The starting design was a 121-residue nanobody (VHH) modeled against a TIGR01244 family phosphatase from Alphaproteobacteria, where it sat across a patch of loops and neighboring helix ends. All structures and binding effects described here were computed, not measured.

Target sequence: MSADTARLPAALRQVANGIFVSGQVLPEHVAALAEAGYTTIICNRPDHEAPGQPTAAEIEAEAGKQGIAFYFVPVGQAGITRDMVDTMQKALSEADGLVLAYCRSGARSAHMCTFARP

Starting design: QVQLVESGGALVQPGGSLRLSCAASGFTSDIHFWRWYRQAPGKEREWVAYISVIRGRTSYEDSVKGRFTISRDDARNTVYLQMNSLKPEDTAVYYCAKFESIGGSELHRSWGQGTQVTVSS

Co-folded model of the target and the binder:
């Protein structure tokens, strides 16, 4: 079974060379992301924003089953800090393949990718 | 244009060893990384091992750590999987996958046809 687009997160789009954003990643998406060439997942969504939302830890566990690097950089109402930008920059600079950053819709993730670009 | 050919699968007793090879033919110039997968009968394909060409990193699924070693020979466009201390649960068809740039920002994944590993007493 191919791990192509049928099992990928909603609203997946490219924001820079090799860097993509999406809405919420579900545990069942992670294997397909690995097969599509993603080597890094970044969660920009704080836990518990909505009922039924997978936690960052649940996605991290699934990423570990695929050898995907996982970063938790939640963007809440307090805004973006230098530490968050530094972590995003590290994640982007260390990636061996494609990077996916996600939040509820992808918008916060897209803003974070803009701030973190070298 | 790139074909991947796995080889080295065999029937082996528990505790035995095998070395799988996966050779790429055709022109390849911008390989990012390789992965090994396996698929047992009636199960979904699962990731086994990873090696980055760019950074030289390796990683392994928990159940094979310490028993399996992934390596590569860039001159031959070949990735290897050394499998030691084999167990019956390692029985599967093993597939290699290569991830390479084909222009732009997308990676192209190539799969091999698979090689059967059977571990049985």
């Amino acid at each position: 079974m191919s791990a192509d687009t049928a099992r990928l997160p909603a609203a997946l789009r490219q924001v820079a060379n090799g860097i993509f954003v999406s809405g919420q990643v579900l545990p069942e998406h992670v294997a397909a992301l690995a097969e599509a060439g993603y080597t890094t997942i970044i969660c920009n969504r704080p836990d518990h924003e909505a009922p039924g939302q997978p936690t960052a830890a649940e996605i991290e566990a699934e990423a570990g089953k695929q050898g995907i690097a996982f970063y938790f950089v939640p963007v809440g109402q307090a805004g973006i800090t230098r530490d968050m930008v530094d972590t995003m920059q590290k994640a982007l600079s260390e990636a061996d393949g494609l990077v996916l950053a996600y939040c509820r819709s992808g918008a916060r993730s897209a803003h974070m990718c803009t701030f973190a670009r070298p | 244009q790139v074909q991947l050919v796995e080889s080295g699968g065999a029937l082996v007793q528990p505790g035995g060893s095998l070395r799988l090879s996966c050779a790429a033919s055709g022109f390849t110039s911008d390989i990012h990384f390789w992965r090994w997968y396996r698929q047992a009968p009636g199960k979904e394909r699962e990731w086994v091992a990873y090696i980055s060409v760019i950074r030289g990193r390796t990683s392994y699924e928990d159940s094979v750590k310490g028993r399996f070693t992934i390596s590569r020979d860039d001159a031959r466009n070949t990735v290897y999987l050394q499998m030691n201390s084999l167990k019956p649960e390692d029985t599967a068809v093993y597939y290699c996958a290569k991830f390479e740039s084909i222009g732009g920002s997308e990676l192209h994944r190539s799969w091999g046809q698979g090689t059967q590993v059977t571990v049985s007493s």

Residues are numbered sequentially along each chain, not by an antibody scheme. The binder's CDR2 surrounded target Asp96, with hydrogen bonds from Tyr50 and Ser52 and salt bridges from Arg55 and Arg57. Phe33 in CDR1 and Phe99 and Leu107 in CDR3 closed around target Gly37, while framework Trp47 lay against target Lys65, Gln66 and Gly67. Each round applied its changes to the best design so far, the incumbent, and they were carried forward only if the variant replaced it.

## Round 1

Y50F/R57Y was expected to weaken binding greatly. Binder Tyr50 lost the hydroxyl that had bonded to target Asp96, and Arg57 lost the charge that had paired with the same carboxylate. The variant could not be placed reliably, so polar losses at Asp96 were only a possible cause.

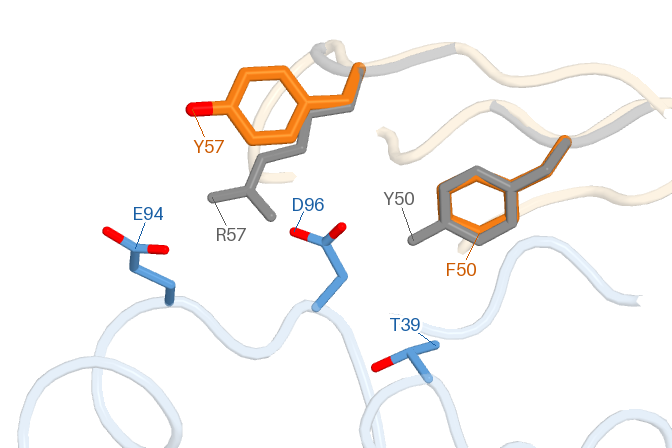
Y50F/R57Y laid onto the incumbent's pose near target Thr39, Glu94 and Asp96, with old side chains gray, new ones orange and target residues blue. Dashes in these pictures mark polar contacts in a single prediction; the description keeps to bonds found in a majority of the models.

## Round 2

S59F/L107V was predicted to strongly disfavor complex formation. Binder Ser59 had only grazed target Gly67, whereas Leu107 had rested against target Gly37, Gly97 and Leu98. Valine may have been too short, or phenylalanine too bulky, but no dependable pose emerged to distinguish these possibilities.

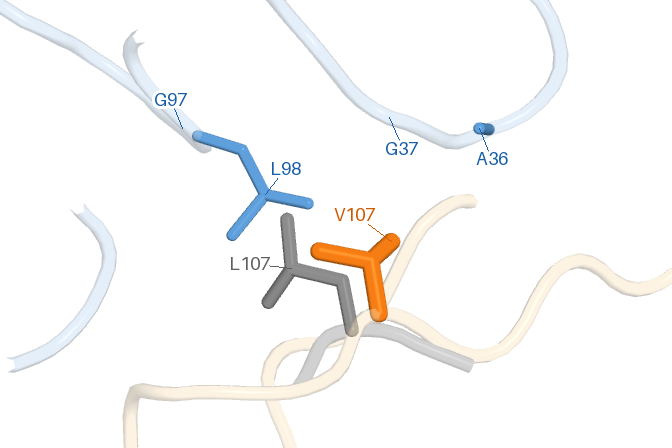
L107V beside target Ala36, Gly37, Gly97 and Leu98.

## Round 3

Judged against the incumbent, the R35Y/S52H variant's predicted hold on the target was far looser. Binder Arg35 had hydrogen-bonded to the backbone of target Gln66, and the small Ser52 to target Asp96. Rigid rings may have fitted these sites poorly, although the variant's placement was uncertain.

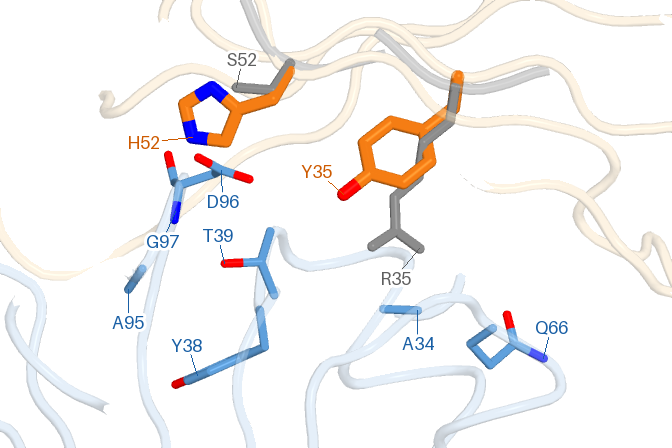
R35Y/S52H laid onto the incumbent's pose near target Ala34, Tyr38, Gln66 and Asp96.

## Round 4

Modeling suggested that R35Y/I54L loosened binding greatly. Binder Ile54 had made only marginal contact with target Asp96, and leucine is chemically similar. Suspicion therefore fell on the loss of binder Arg35, a flexible hydrogen-bond donor, but that change was not isolated and no reliable pose was obtained.

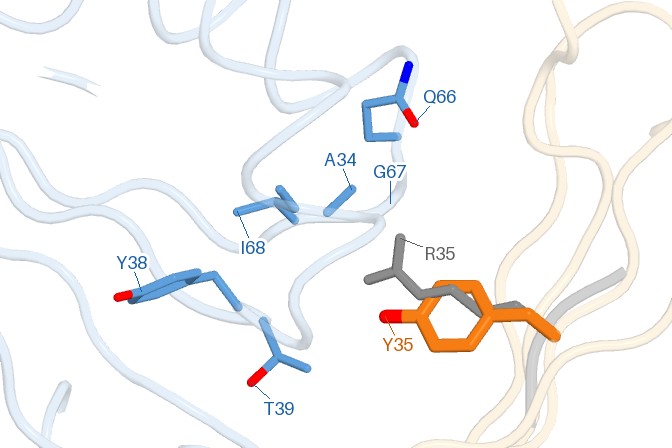
R35Y laid onto the incumbent's pose near target Ala34, Tyr38 and Gln66.

## Round 5

For S52Y/L107F, the prediction was much weaker affinity. Both changes enlarged binder side chains already touching the target, Ser52 at target Asp96 and Leu107 at target Gly37, Gly97 and Leu98. Crowding was plausible, though the new contacts could not be established.

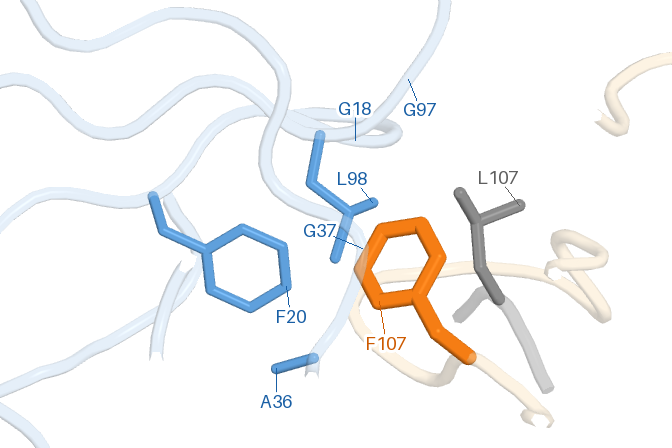
L107F laid onto the incumbent's pose near target Gly37, Gly97 and Leu98.

## Round 6

R57H/F99K was expected to weaken binding sharply. A mostly neutral histidine replaced the arginine paired with target Asp96, and lysine replaced the ring lying on target Glu35 and Gly37. No pose was trustworthy, but a charged, flexible chain probably covers a glycine surface less well than a flat ring.

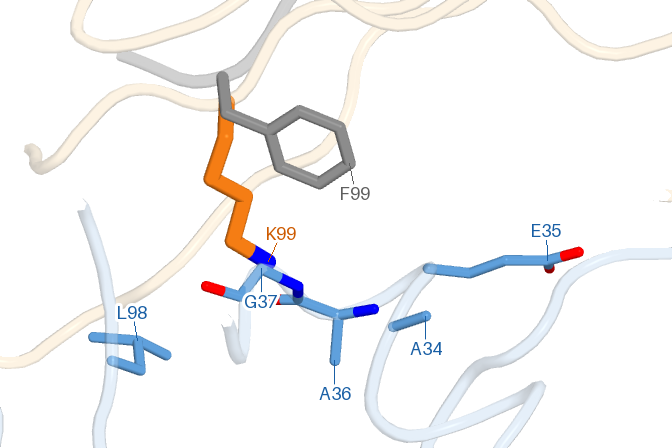
F99K laid onto the incumbent's pose near target Glu35, Ala36 and Gly37.

## Round 7

R55A/F99V likely disfavored complex formation, by a wide computed margin. Binder Arg55 had bonded to the backbone of target Ser93 and Glu94 and formed a salt bridge with Asp96. Alanine can do neither, and valine offers less surface than binder Phe99 did. The variant found no convincing placement, and the starting design remained the incumbent.

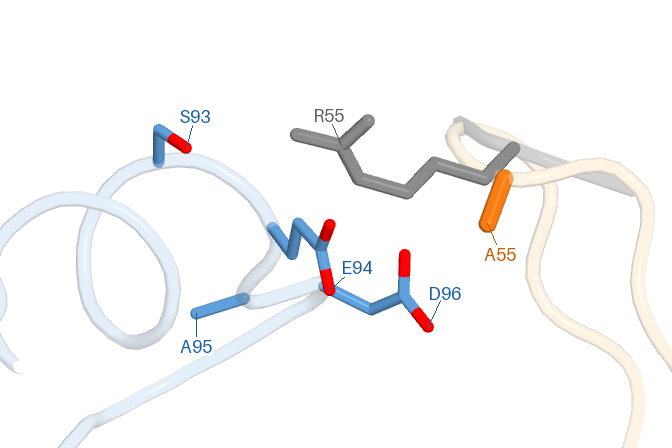
R55A laid onto the incumbent's pose near target Ser93, Glu94, Ala95 and Asp96.

## Round 8

Against the incumbent, the D30S/F99W variant's predicted hold was firmer, and both changes were carried forward. Binder position 30 made no steady contact in either form. Trp99 kept the packing against target Glu35 and Gly37 and added a hydrogen bond to the Glu35 backbone, making the indole the likelier contributor.

Elsewhere, binder Arg109 gained a salt bridge to target Glu35, binder Arg35 shifted its backbone bond from target Gln66 to Ala34, and binder His32 lost its bond to target Asp96.

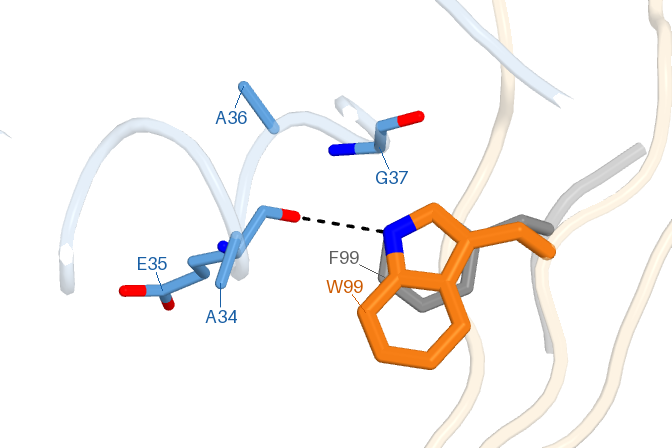
F99W beside target Ala34, Glu35, Ala36 and Gly37.

## Round 9

Modeling suggested that F33N/R57H, versus the new incumbent, loosened binding greatly. Binder Phe33 had covered target Gly37, Thr39 and Gly97, a surface that a small polar amide would probably fill poorly. The arginine contacting target Glu94 and Asp96 was also removed, and no reliable pose helped separate the effects.

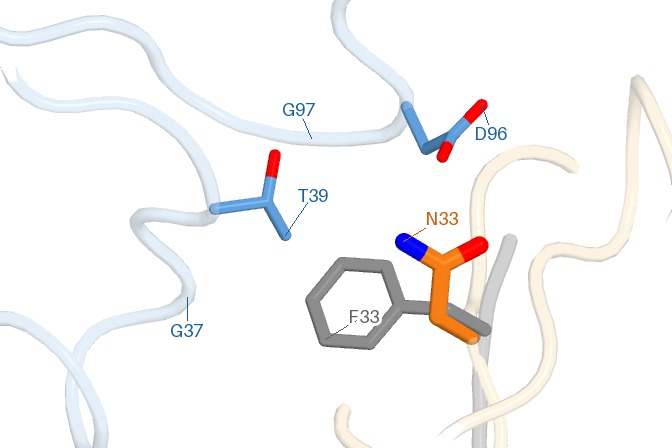
F33N laid onto the incumbent's pose near target Gly37, Thr39 and Gly97.

## Round 10

For S105D/L107T, computed affinity fell steeply. Binder Ser105 had hydrogen-bonded to target Gln14, Asn17 and the Gly18 backbone, but aspartate only brushed the first two. Binder Thr107 scarcely reached target Gly37 and Leu98, where leucine had packed. CDR3 thus appeared to lose a polar and a nonpolar foothold together.

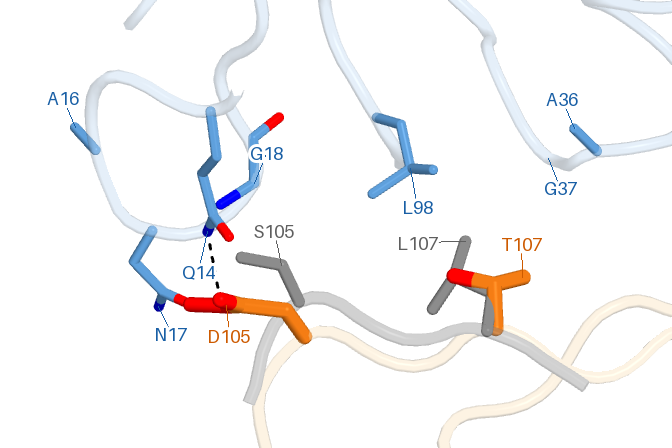
S105D/L107T beside target Gln14, Asn17, Gly18, Gly37 and Leu98.

## Round 11

H32R/I54R was expected to improve binding, and the variant became the incumbent. Binder His32 had only skimmed target Asp96, whereas the longer Arg32 hydrogen-bonded to its backbone. Binder position 54 had no steady contact before or after. The new bond may explain the gain, perhaps helped by extra positive charge near an acidic loop.

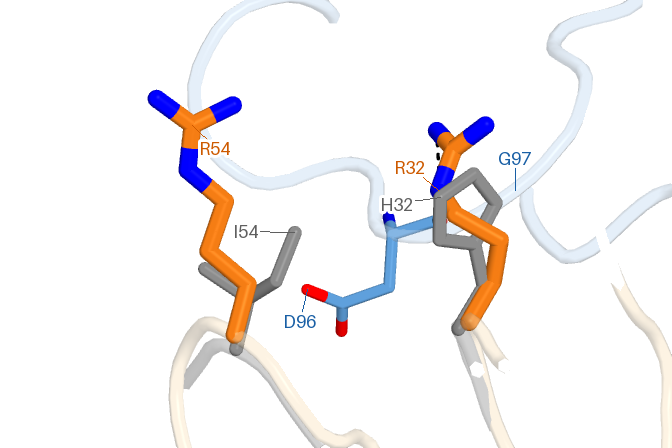
H32R/I54R with target Asp96 and Gly97.

## Round 12

F33S/G104T was predicted to disfavor complex formation heavily. Serine removed the ring spanning target Gly37, Thr39 and Gly97, while threonine replaced a flexible glycine in light contact with target Asn17. As in round 9, a variant lacking binder Phe33 had no dependable pose, suggesting, without proving, that the ring mattered.

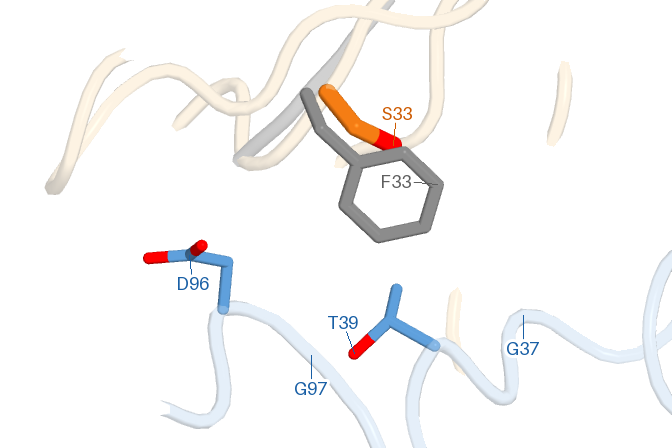
F33S beside target Gly37, Thr39, Asp96 and Gly97.

## Round 13

Judged against the incumbent, the S30D/W99F variant's modeled hold was looser. In this reversal of round 8, binder Phe99 still touched target Gly37 but lost both the packing and the backbone bond at target Glu35. Binder position 30 again made no steady contact, supporting the inference that tryptophan was the useful member of the pair.

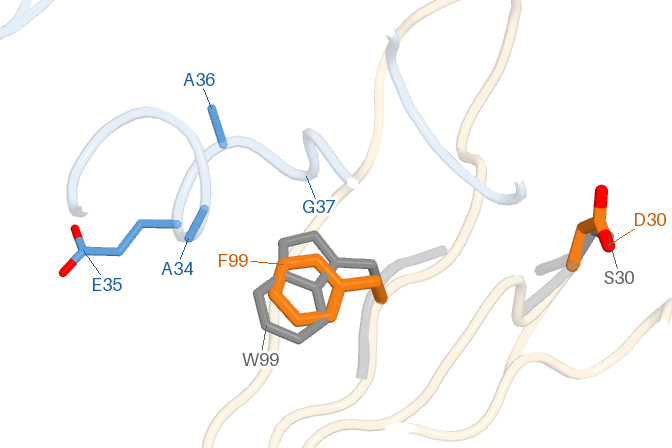
S30D/W99F with target Ala34, Glu35, Ala36 and Gly37.

## Round 14

The modeled complex suggested that W99Y/S105Y loosened binding. Binder Tyr99 retained the packing and bonded to the backbone of target Ala34 and Glu35. Binder Tyr105 exchanged serine's bonds to target Gln14, Asn17 and Gly18 for contact with Leu12 and a backbone hydrogen bond to Tyr38. Losing the serine network may have outweighed these gains, but the contacts gave no clear explanation.

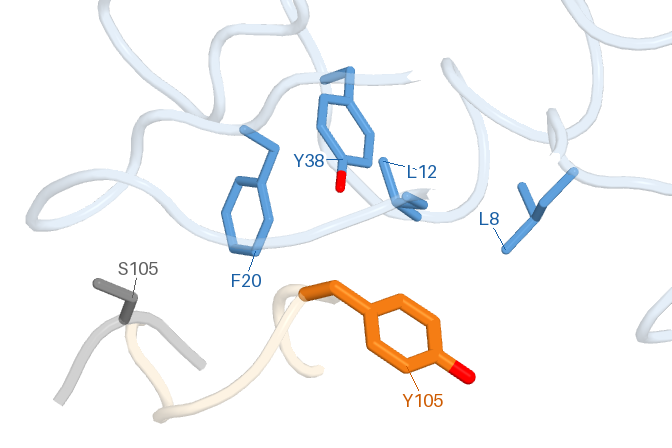
S105Y, with the incumbent laid onto the new pose, near target Leu8, Leu12, Phe20 and Tyr38.

## Round 15

For W99N/R109S, predicted affinity was far lower. Both new side chains hydrogen-bonded to the backbone of target Glu35, but tryptophan's packing on target Glu35 and Gly37 disappeared, as did arginine's salt bridge to Glu35. Backbone bonds alone apparently could not replace aromatic surface and charge pairing.

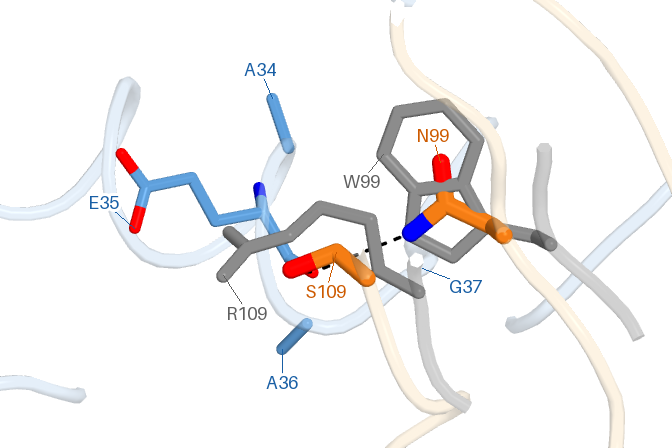
W99N/R109S beside target Ala34, Glu35, Ala36 and Gly37.

## Round 16

L107G/R109Q was expected to weaken binding severely. Without a side chain, binder position 107 lost contact with target Gly37 and Leu98, and neutral Gln109 touched target Glu35 without a salt bridge. Binder Trp99 also lost its contacts with that glutamate, suggesting a wider disturbance of CDR3.

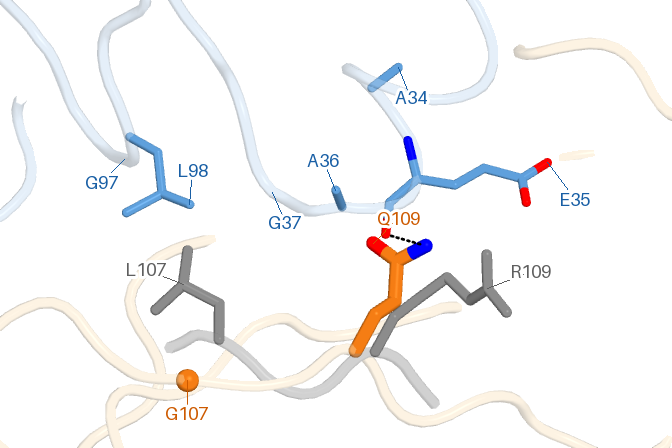
L107G/R109Q beside target Glu35, Gly37, Gly97 and Leu98.

## Round 17

R57S/G104D likely favored complex formation, according to the prediction, and both changes were retained. Binder Ser57 gave up arginine's contacts with target Glu94, and binder Asp104, like glycine, only grazed target Asn17.

The new contacts arose at binder Arg54, which formed a salt bridge with target Asp96 and bonded to the backbone of target Ser93 and Ala95, while binder Tyr50 lost its bond to Asp96. Shortening residue 57 may have freed space or eased repulsion among the CDR2 arginines, though neither change was tested alone.

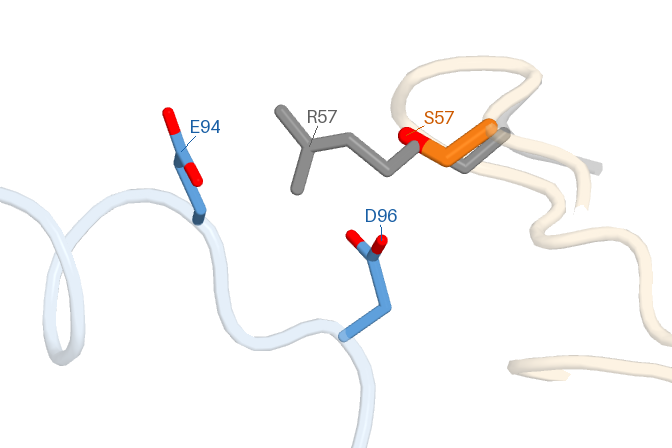
R57S beside target Glu94 and Asp96.

## Round 18

Against the new incumbent, the R55H/L107Y variant's predicted hold was far looser. Binder His55 hydrogen-bonded to target Asp96 but lacked arginine's salt bridge and its contacts with target Glu94. Binder Tyr107 left target Gly37 for Gly97 and the Asp96 backbone. The binder's Arg32 backbone bond and Arg54 salt bridge to that aspartate also vanished, so the new neutral bonds seemed poor compensation.

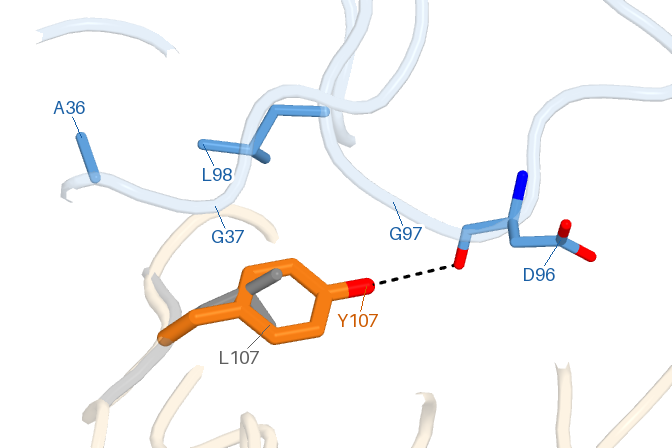
L107Y beside target Gly37, Asp96, Gly97 and Leu98.

## Round 19

The modeled complex suggested that R32S/L107W loosened binding, and the incumbent stood. Binder Ser32 no longer reached the backbone of target Asp96, while binder Trp107 lay on target Gly97 and Leu98 but no longer on Gly37. Either loss could have contributed, as could that of the bond from binder Arg54 to target Ser93.

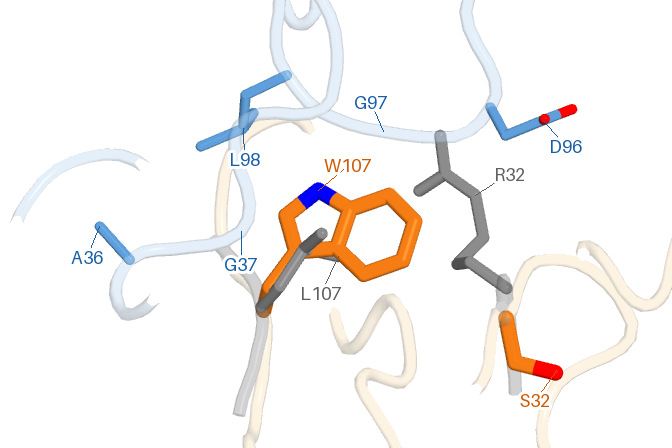
R32S/L107W beside target Gly37, Asp96, Gly97 and Leu98.

## Final design and target preferences

The best design came from round 17 and carried D30S/H32R/I54R/R57S/F99W/G104D. It was predicted to bind far better than the starting design, with a confidently modeled interface.

Final design: QVQLVESGGALVQPGGSLRLSCAASGFTSSIRFWRWYRQAPGKEREWVAYISVRRGSTSYEDSVKGRFTISRDDARNTVYLQMNSLKPEDTAVYYCAKWESIGDSELHRSWGQGTQVTVSS

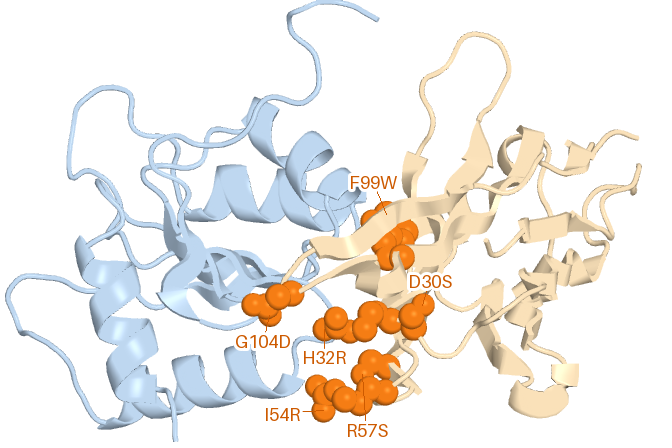
The final complex, with the target pale blue, the binder pale orange and side chains that differ from the start as orange spheres.

The predictions favored positive charge and hydrogen-bond donors around the target's acidic segment from Ser93 to Asp96. On the binder, Arg32, Arg54 and Arg55 reached its backbone, the latter two also paired with the aspartate, and a small Ser52 bonded to it. Placement seemed to matter more than total charge, since a variant that removed Arg57 and added Asp104 was predicted to improve.

Around target Gly37, where the lack of a side chain exposes the backbone, they favored close nonpolar packing by binder Phe33, Trp99 and Leu107, with the indole also donating a hydrogen bond. Binder Arg109 paired with target Glu35, binder Ser105 bonded to target Gln14, Asn17 and Gly18, and binder Arg35 and Trp47 added backbone bonds and packing, respectively.

Because changes came in pairs, individual preferences remained inferences. Within that limit, the predictions argued against small polar residues at binder positions 33 and 99, rings at 35 and 52, loss of arginine at 32, 55 or 109, an acidic or bulky residue at 105, and either smaller or aromatic replacements for Leu107.